# Side-chain swaps in a minibinder against a Sulfurimonas DUF3828 protein

The target was a DUF3828 domain-containing protein from Sulfurimonas.

Target sequence: MTKYFIFYIFFSLTIFASEVDNKPFRELVVSYNHGVLLAAKKKKFDHLQEYLTQEIYFKTWIWLESYQDNYLFMDALLLGIKFGEFNQDGITATLDTHEKWKYRYIDIFRKKVSSEPVKTDYDMRYFFIQLEDGTWKINHIKIIKEVNTPIEDK

Starting binder sequence: MRELVERLKAARTREEKNAVSREILEEAGLSGFVPKGPHTPPLALSMARHIAAFWEAQQAAREEGEQ

Computed backbone of the complex, before any changes:
């Protein structure tokens, strides 16, 4: 009885550990992408610090400011996201995605569409680091593959 | 970075501006940062100008703190 109970506990614990949910990381990716779209639309960037380390936050801010400098609004829609491989090693982690987006640029000074719409397929890798307080943030974002397809009926 | 910022200020042709902008982005670690959406030369120049302005502000603050 005790021998089998102990074995069952060890086996069950191993199963639980191997099924540790990567939901917090999926939520970070979703929140980040939503946050970037809100920042581009409403010109408010402070909320992105919740998802990004300071270094990647500054890089993202510079990138988004460059659109304003050129009077461009990135009109984007996330069509779909699929989560792939997840790896965690101590205080670092990675999460892969396949993402489908629709993009166009609007000239906000002239109030007209500046570019033809495209559909973009991404294979992405998000890199995460755990801070001293236990909080996880995105520390780096890499495009593994990008395929752009013009949208003909627009 | 100082030489790159001076080259950016001196750049006159599109080719000169594109070349120094690429180098500034590489120095700042932004060439591997891929935002969603097309990355074009006009955006690269705007990004490089922001980096240069930030670097100049850091230099001014550092020099003030040393006095």
């Amino acid at each position: 009885m005790t021998k089998y109970f102990i074995f069952y506990i060890f086996f069950s614990l191993t199963i639980f550990a191997s099924e540790v949910d990567n939901k917090p990381f999926r939520e970070l990716v979703v929140s980040y992408n939503h946050g970037v779209l809100l920042a581009a639309k409403k010109k408010k960037f402070d909320h992105l610090q919740e998802y990004l380390t300071q270094e990647i936050y500054f890089k993202t801010w510079i990138w988004l400011e460059s659109y304003q400098d050129n009077y461009l609004f990135m009109d984007a829609l996330l069509l779909g996201i699929k989560f792939g491989e997840f790896n965690q090693d101590g205080i670092t982690a990675t999460l892969d995605t396949h993402e489908k987006w629709k993009y166009r640029y609007i000239d906000i000074f002239r109030k007209k569409v500046s570019s033809e719409p495209v559909k973009t397929d991404y294979d992405m890798r998000y890199f995460f680091i755990q801070l001293e307080d236990g909080t996880w943030k995105i520390n780096h974002i890499k495009i593994i593959k990008e395929v752009n397809t013009p949208i003909e009926d627009k | 970075m100082r030489e790159l910022v001076e080259r950016l200020k001196a750049a006159r042709t599109r080719e000169e501006k594109n070349a120094v902008s690429r180098e500034i982005l590489e120095e700042a670690g932004l060439s591997g940062f891929v935002p969603k959406g097309p990355h074009t030369p006009p955006l690269a120049l705007s990004m490089a100008r922001h980096i240069a302005a930030f670097w100049e502000a850091q230099q001014a603050a550092r020099e003030e703190g040393e006095q």

Every structure and outcome here was predicted by computation, and none rests on a binding measurement.

## Step 1: L30V and F33W

With L30V and F33W together, the design was expected to bind about as well as the starting sequence, which remained the parent. Both swaps sat in a binder loop. Val30 lay against the target's Lys59, as leucine had. Trp33 kept phenylalanine's contacts with the target's Ile56, Lys59 and Thr60, and its larger ring also reached Ile141. Either both swaps were neutral or their effects cancelled.

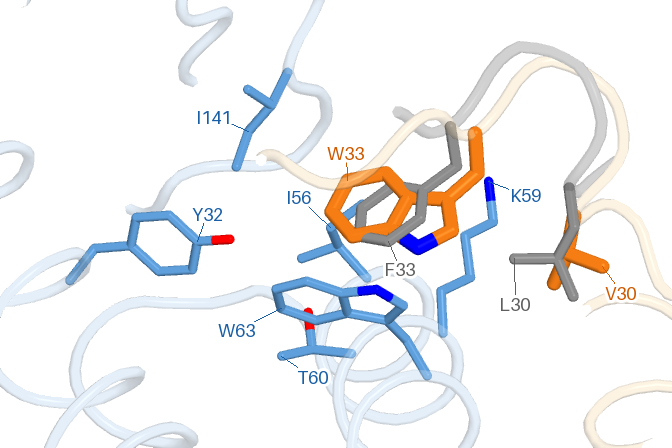
L30V and F33W near target residues Ile56, Lys59, Thr60 and Ile141, with old side chains gray, new ones orange and the target's residues blue. Here and below, any dashes link polar atoms that lie close in one sampled model; the text counts only contacts that most of the models share.

## Step 2: V34M and P38Q

The loop swaps V34M and P38Q gave what was expected to be a much stronger binder, and it became the parent sequence. Val34 had rested against the target's Ile143, which Met34 only grazed. Gln38 kept proline's contact with the target's Tyr105 and added backbone hydrogen bonds to Tyr67 and Tyr105. The binder's Leu43 also gained contact with the target's Asn70.

Replacing proline frees a backbone NH and lets a loop bend differently, which may have allowed the new bonds. Neither swap was tried alone, so the credit belongs to the pair.

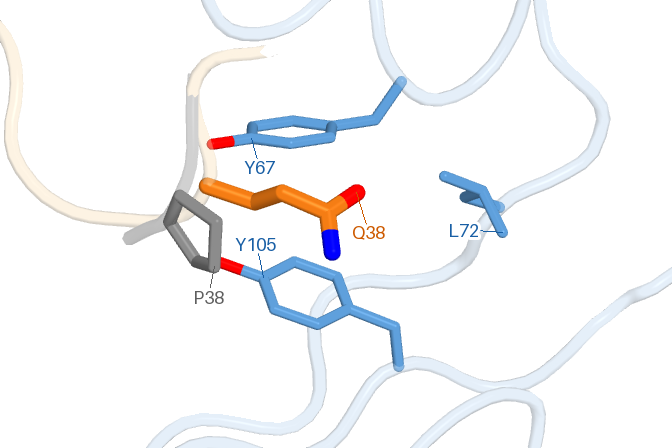
P38Q with the target's Tyr67, Leu72 and Tyr105.

## Step 3: L43F

L43F, in the binder's third helix, was expected to make a weaker binder and was dropped. Leucine sat against the target's Ser66, Tyr67 and Asn70. Phenylalanine touched all of these plus Leu72, so lost contacts did not explain the result. Perhaps the flat, rigid ring fitted this stretch of target helix less comfortably than leucine.

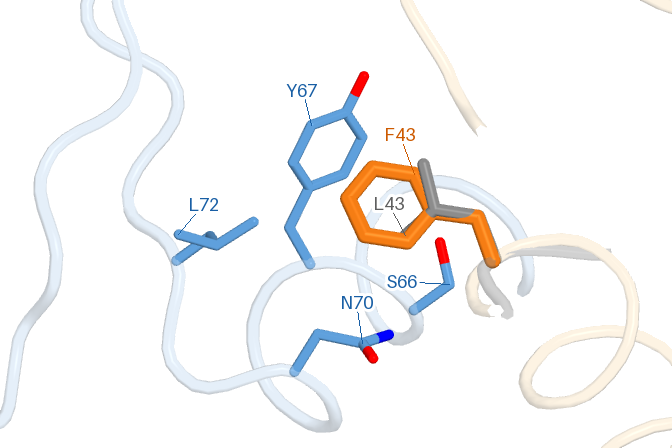
L43F beside the target's Ser66, Tyr67, Asn70 and Leu72.

## Step 4: F33L

After the loop swap F33L, a much weaker binder was expected, and the parent sequence stayed. In this parent, Phe33 lay against the target's Ile56, Lys59 and Ile141, whereas Leu33 touched Lys59 and Trp63. The binder's Pro35 gained a backbone hydrogen bond to the target's Tyr122, but its Lys36 lost contact with Tyr122 and Met124, and its Leu43 left Asn70. Leucine may have drawn the loop into a different arrangement, at the expense of contacts farther along.

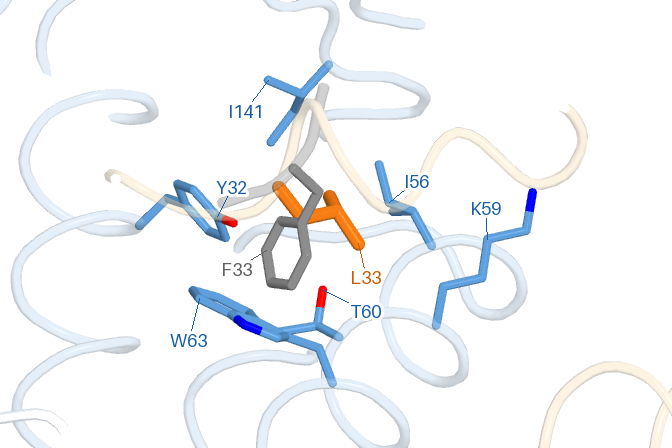
F33L near the target's Ile56, Lys59, Trp63 and Ile141, with the old binder overlaid on the new pose.

## Step 5: L30N and L43F

Combining L30N with L43F produced a design expected to be a far weaker binder, and neither swap was kept. The binder's Leu30 had covered the target's Lys59, and its Leu43 had met Ser66, Tyr67 and Asn70. The variant could not be placed reliably on the target, so its contacts were unknown. Polar asparagine is a poor substitute for leucine against lysine's hydrocarbon stem, but L43F was already unfavorable, and the effect of L30N alone was not tested.

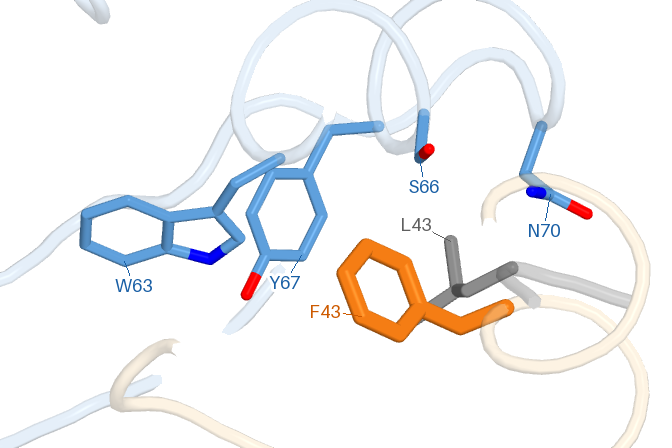
L43F with the target's Trp63, Ser66, Tyr67 and Asn70.

## Step 6: M47I

M47I was expected to yield a much weaker binder, so methionine stayed. From the binder's third helix, Met47 reached the target's Ile62 and Trp63. Isoleucine kept Ile62 and picked up Ser66 but lost Trp63. Methionine's long, flexible chain lies well against aromatic rings, and the shorter isoleucine, branched near the backbone, probably could not follow the same path.

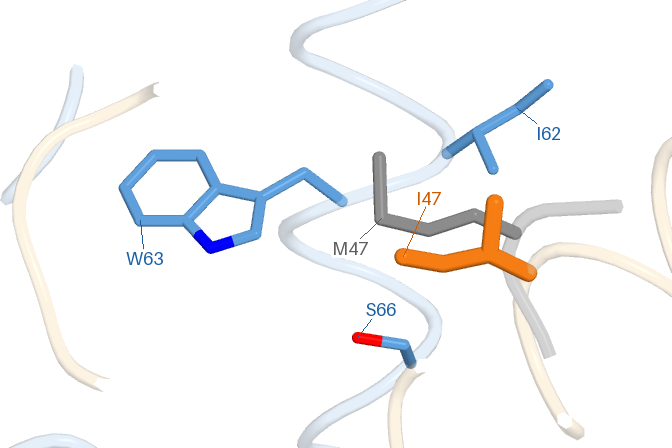
M47I beside the target's Ile62, Trp63 and Ser66.

## Step 7: F33D

With F33D, the design was expected to be neither a stronger nor a weaker binder, and the parent sequence was retained. Phenylalanine's contacts with the target's Ile56, Lys59 and Ile141 disappeared. Asp33 instead lay against the target's His140 and hydrogen-bonded to it, which may have compensated. An aromatic ring was evidently not essential here, so the trouble with leucine was unlikely to be simply the loss of that ring.

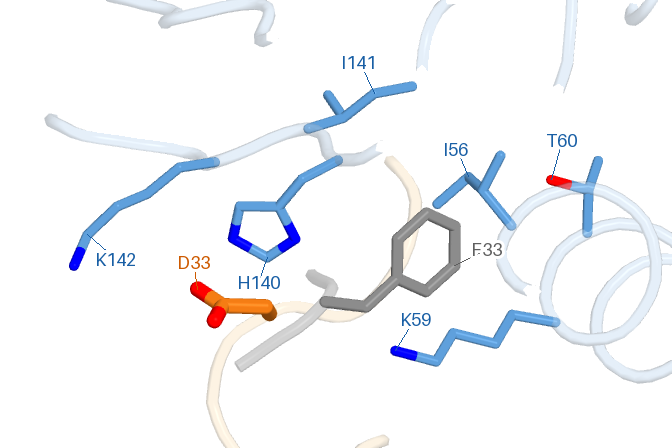
F33D among the target's Ile56, Lys59, His140 and Ile141.

## Step 8: L30F

The loop swap L30F was expected to give a stronger binder and was carried forward. Leucine had touched only the target's Lys59, while phenylalanine kept that contact and extended to Ile62. The ring probably helped by covering a continuous nonpolar patch formed by the lysine stem and the isoleucine.

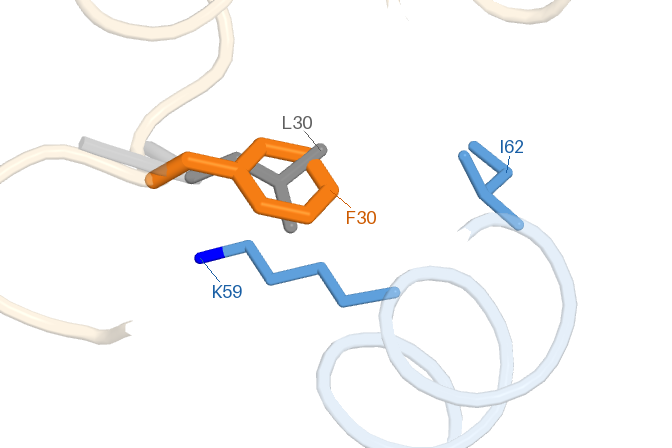
L30F with the target's Lys59 and Ile62.

## Step 9: M34D

A far weaker binder was expected from M34D, which was discarded. In the parent sequence, Met34 rested on the target's Ile143, whereas aspartate only brushed Ile143 and Trp63. The rest of the binder loop changed too. Lys36 gained contact with the target's Trp63 and a backbone hydrogen bond to Tyr122 but lost Met124. Gly37 lost its backbone bond to the target's Tyr122, and Gln38 lost its bond to Tyr67. A charge in these nonpolar surroundings likely unsettled the loop.

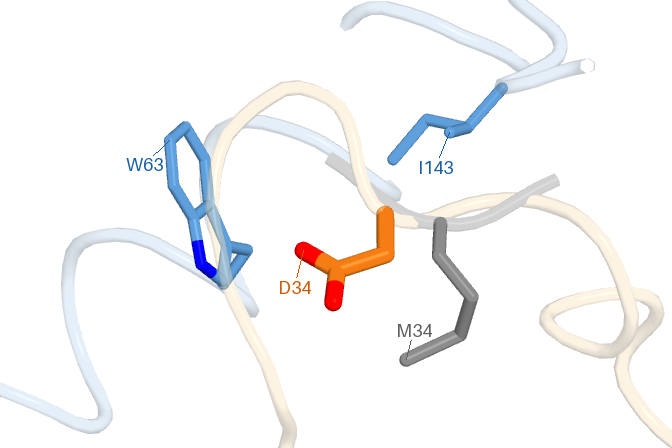
M34D near the target's Trp63 and Ile143.

## Step 10: S46W

S46W, in the third helix, was expected to make a much weaker binder and was not kept. Serine touched the target's Ser66 and Asp69 and hydrogen-bonded to Asn70. Tryptophan spread over Ile62, Glu65, Ser66 and Asp69, bonding to Asp69 instead of Asn70. Meanwhile, the binder's His50 lost its own hydrogen bond to Asp69 and its contact with Glu65.

In the binder loop, the backbone bond to the target's Lys59 passed from Gly29 to Ala28, and Lys36 gained packing and a backbone bond with the target's Trp63. The bulky ring seems to have displaced His50 and shifted the binder, costing more than the new contacts returned.

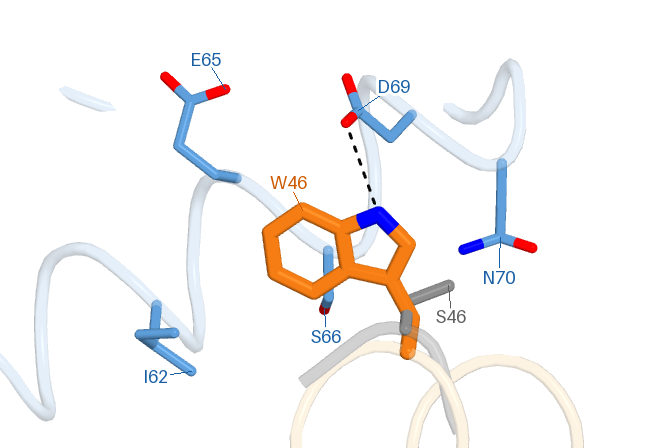
S46W with the target's Ile62, Glu65, Ser66, Asp69 and Asn70.

## Step 11: G29N

G29N left the expected binding strength essentially unchanged, so the parent sequence stood. Glycine and asparagine both hydrogen-bonded to the target's Lys59 through the binder's loop backbone. That bond needs no side chain, and asparagine tolerates many of the backbone shapes glycine adopts, which may explain the indifference.

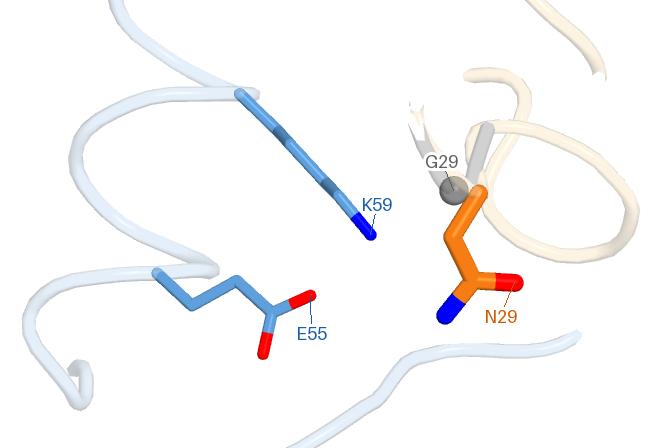
G29N near the target's Glu55 and Lys59.

## Step 12: M47F

The M47F variant was expected to be a far weaker binder and was set aside. Methionine had fitted against the target's Ile62 and Trp63, but with phenylalanine the prediction gave no trustworthy complex to inspect. Taken with M47I, this suggested that hydrophobicity alone was not enough, and that the site favored a slender, flexible chain.

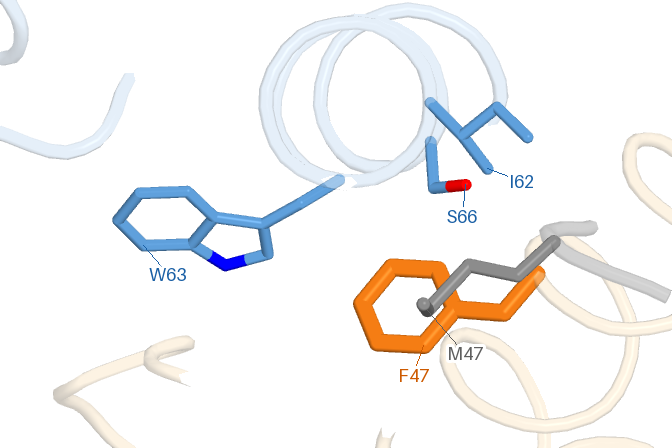
M47F with the target's Ile62, Trp63 and Ser66.

## Step 13: P35F

With P35F in the loop, the design was expected to be a stronger binder, and it became the new parent sequence. Proline had touched only the target's Trp63, while phenylalanine also lay against Lys59 and Thr60. The binder's Met34 gained contact with Lys59 as its Phe33 lost it. In the third helix, Met47 added the target's Ser66 and His50 added Trp61. The ring plausibly covered more of the target helix and helped the binder settle against it.

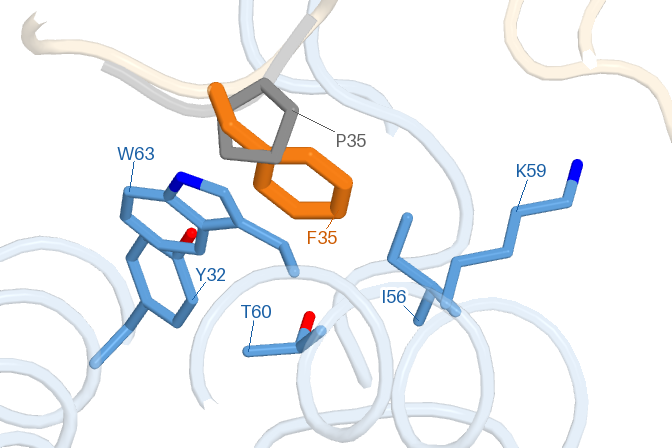
P35F beside the target's Lys59, Thr60 and Trp63.

## Step 14: L43F

On this parent sequence, L43F was expected to give a much weaker binder, and leucine was kept. As before, the ring retained leucine's contacts with the target's Ser66, Tyr67 and Asn70 and added Leu72. The contacts again offered no explanation, but the repeat on a different background strengthened the case for leucine.

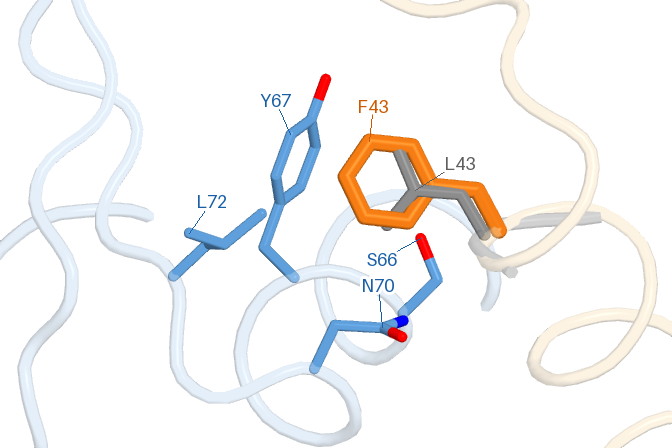
L43F against the target's Ser66, Tyr67, Asn70 and Leu72.

## Step 15: F35P and L43F

F35P paired with L43F was expected to make a far weaker binder, leaving the parent sequence in place. Pro35 kept the target's Trp63 but gave up Lys59 and Thr60, and Phe43 again added Leu72 to leucine's contacts. The contacts that the binder's Met34, Met47 and His50 had gained in step 13 vanished. Its Phe30 reached the target's Phe58, and its Phe33 met Lys59 and Trp63. Earlier steps argued against both swaps, though their shares of this loss could not be separated.

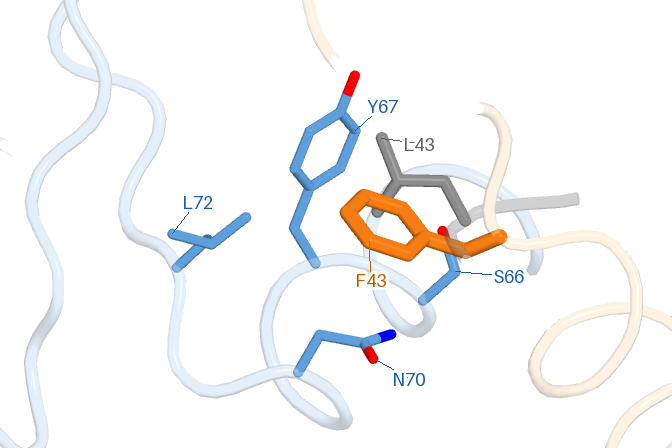
L43F near the target's Ser66, Tyr67, Asn70 and Leu72.

## Step 16: G32S

For G32S, the expectation was a binder about as strong as the parent sequence, and the swap was not adopted. Neither glycine nor serine at this loop position made a consistent contact with the target, so the small added side chain presumably had little to affect.

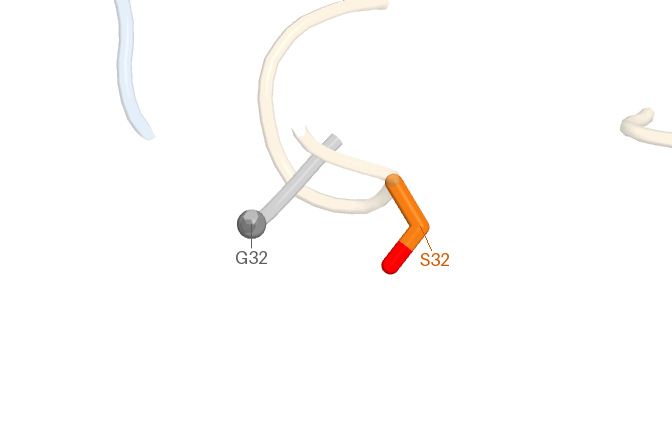
G32S with the old binder overlaid on the new pose and no target residue close enough to draw.

## The resulting design

The best design was the one from step 13, carrying L30F, V34M, P35F and P38Q. It was expected to be a much stronger binder than the starting sequence, and its interface was predicted with confidence.

Final binder sequence: MRELVERLKAARTREEKNAVSREILEEAGFSGFMFKGQHTPPLALSMARHIAAFWEAQQAAREEGEQ

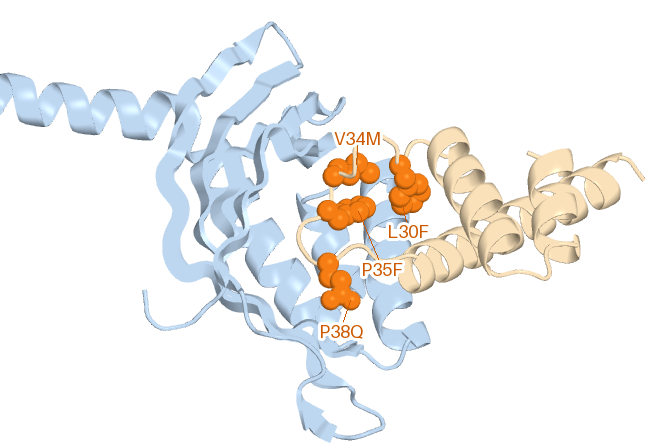
The whole final complex, with the target pale blue, the binder pale orange and the side chains that differ from the start as orange spheres.

## What the predictions favor against this target

The predictions favored nonpolar cover for the target helix around Lys59, Ile62 and Trp63. Phenylalanine suited binder positions 30 and 35, and methionine suited 47. Position 34, which ended up against the target's Ile56 and Lys59, did far better with methionine than with aspartate.

Polar contacts held the rest of the loop. The binder's Lys36 formed a salt bridge with the target's Glu99 and hydrogen bonds to Asn33 and Tyr126, amid Trp101, Tyr122, Met124 and Ile143. The backbone of binder residues Gly37 and Gln38 bonded to the target's Tyr122, Tyr67 and Tyr105. Lys36 and Gly37 were never swapped, so their importance was inferred from contacts alone.

In the binder's third helix, the predictions favored Leu43 and a small, polar Ser46 bonded to the target's Asn70, leaving His50 room to bond to Asp69. Binder positions 29 and 32 tolerated the small polar residues tried, and position 33 accepted aspartate.

The swaps to avoid were leucine at 33, aspartate at 34, phenylalanine at 43, tryptophan at 46, and isoleucine or phenylalanine at 47. Added bulk was predicted to pay off at loop positions 30 and 35, but it hurt wherever it was tried in the third helix, even when it touched more of the target.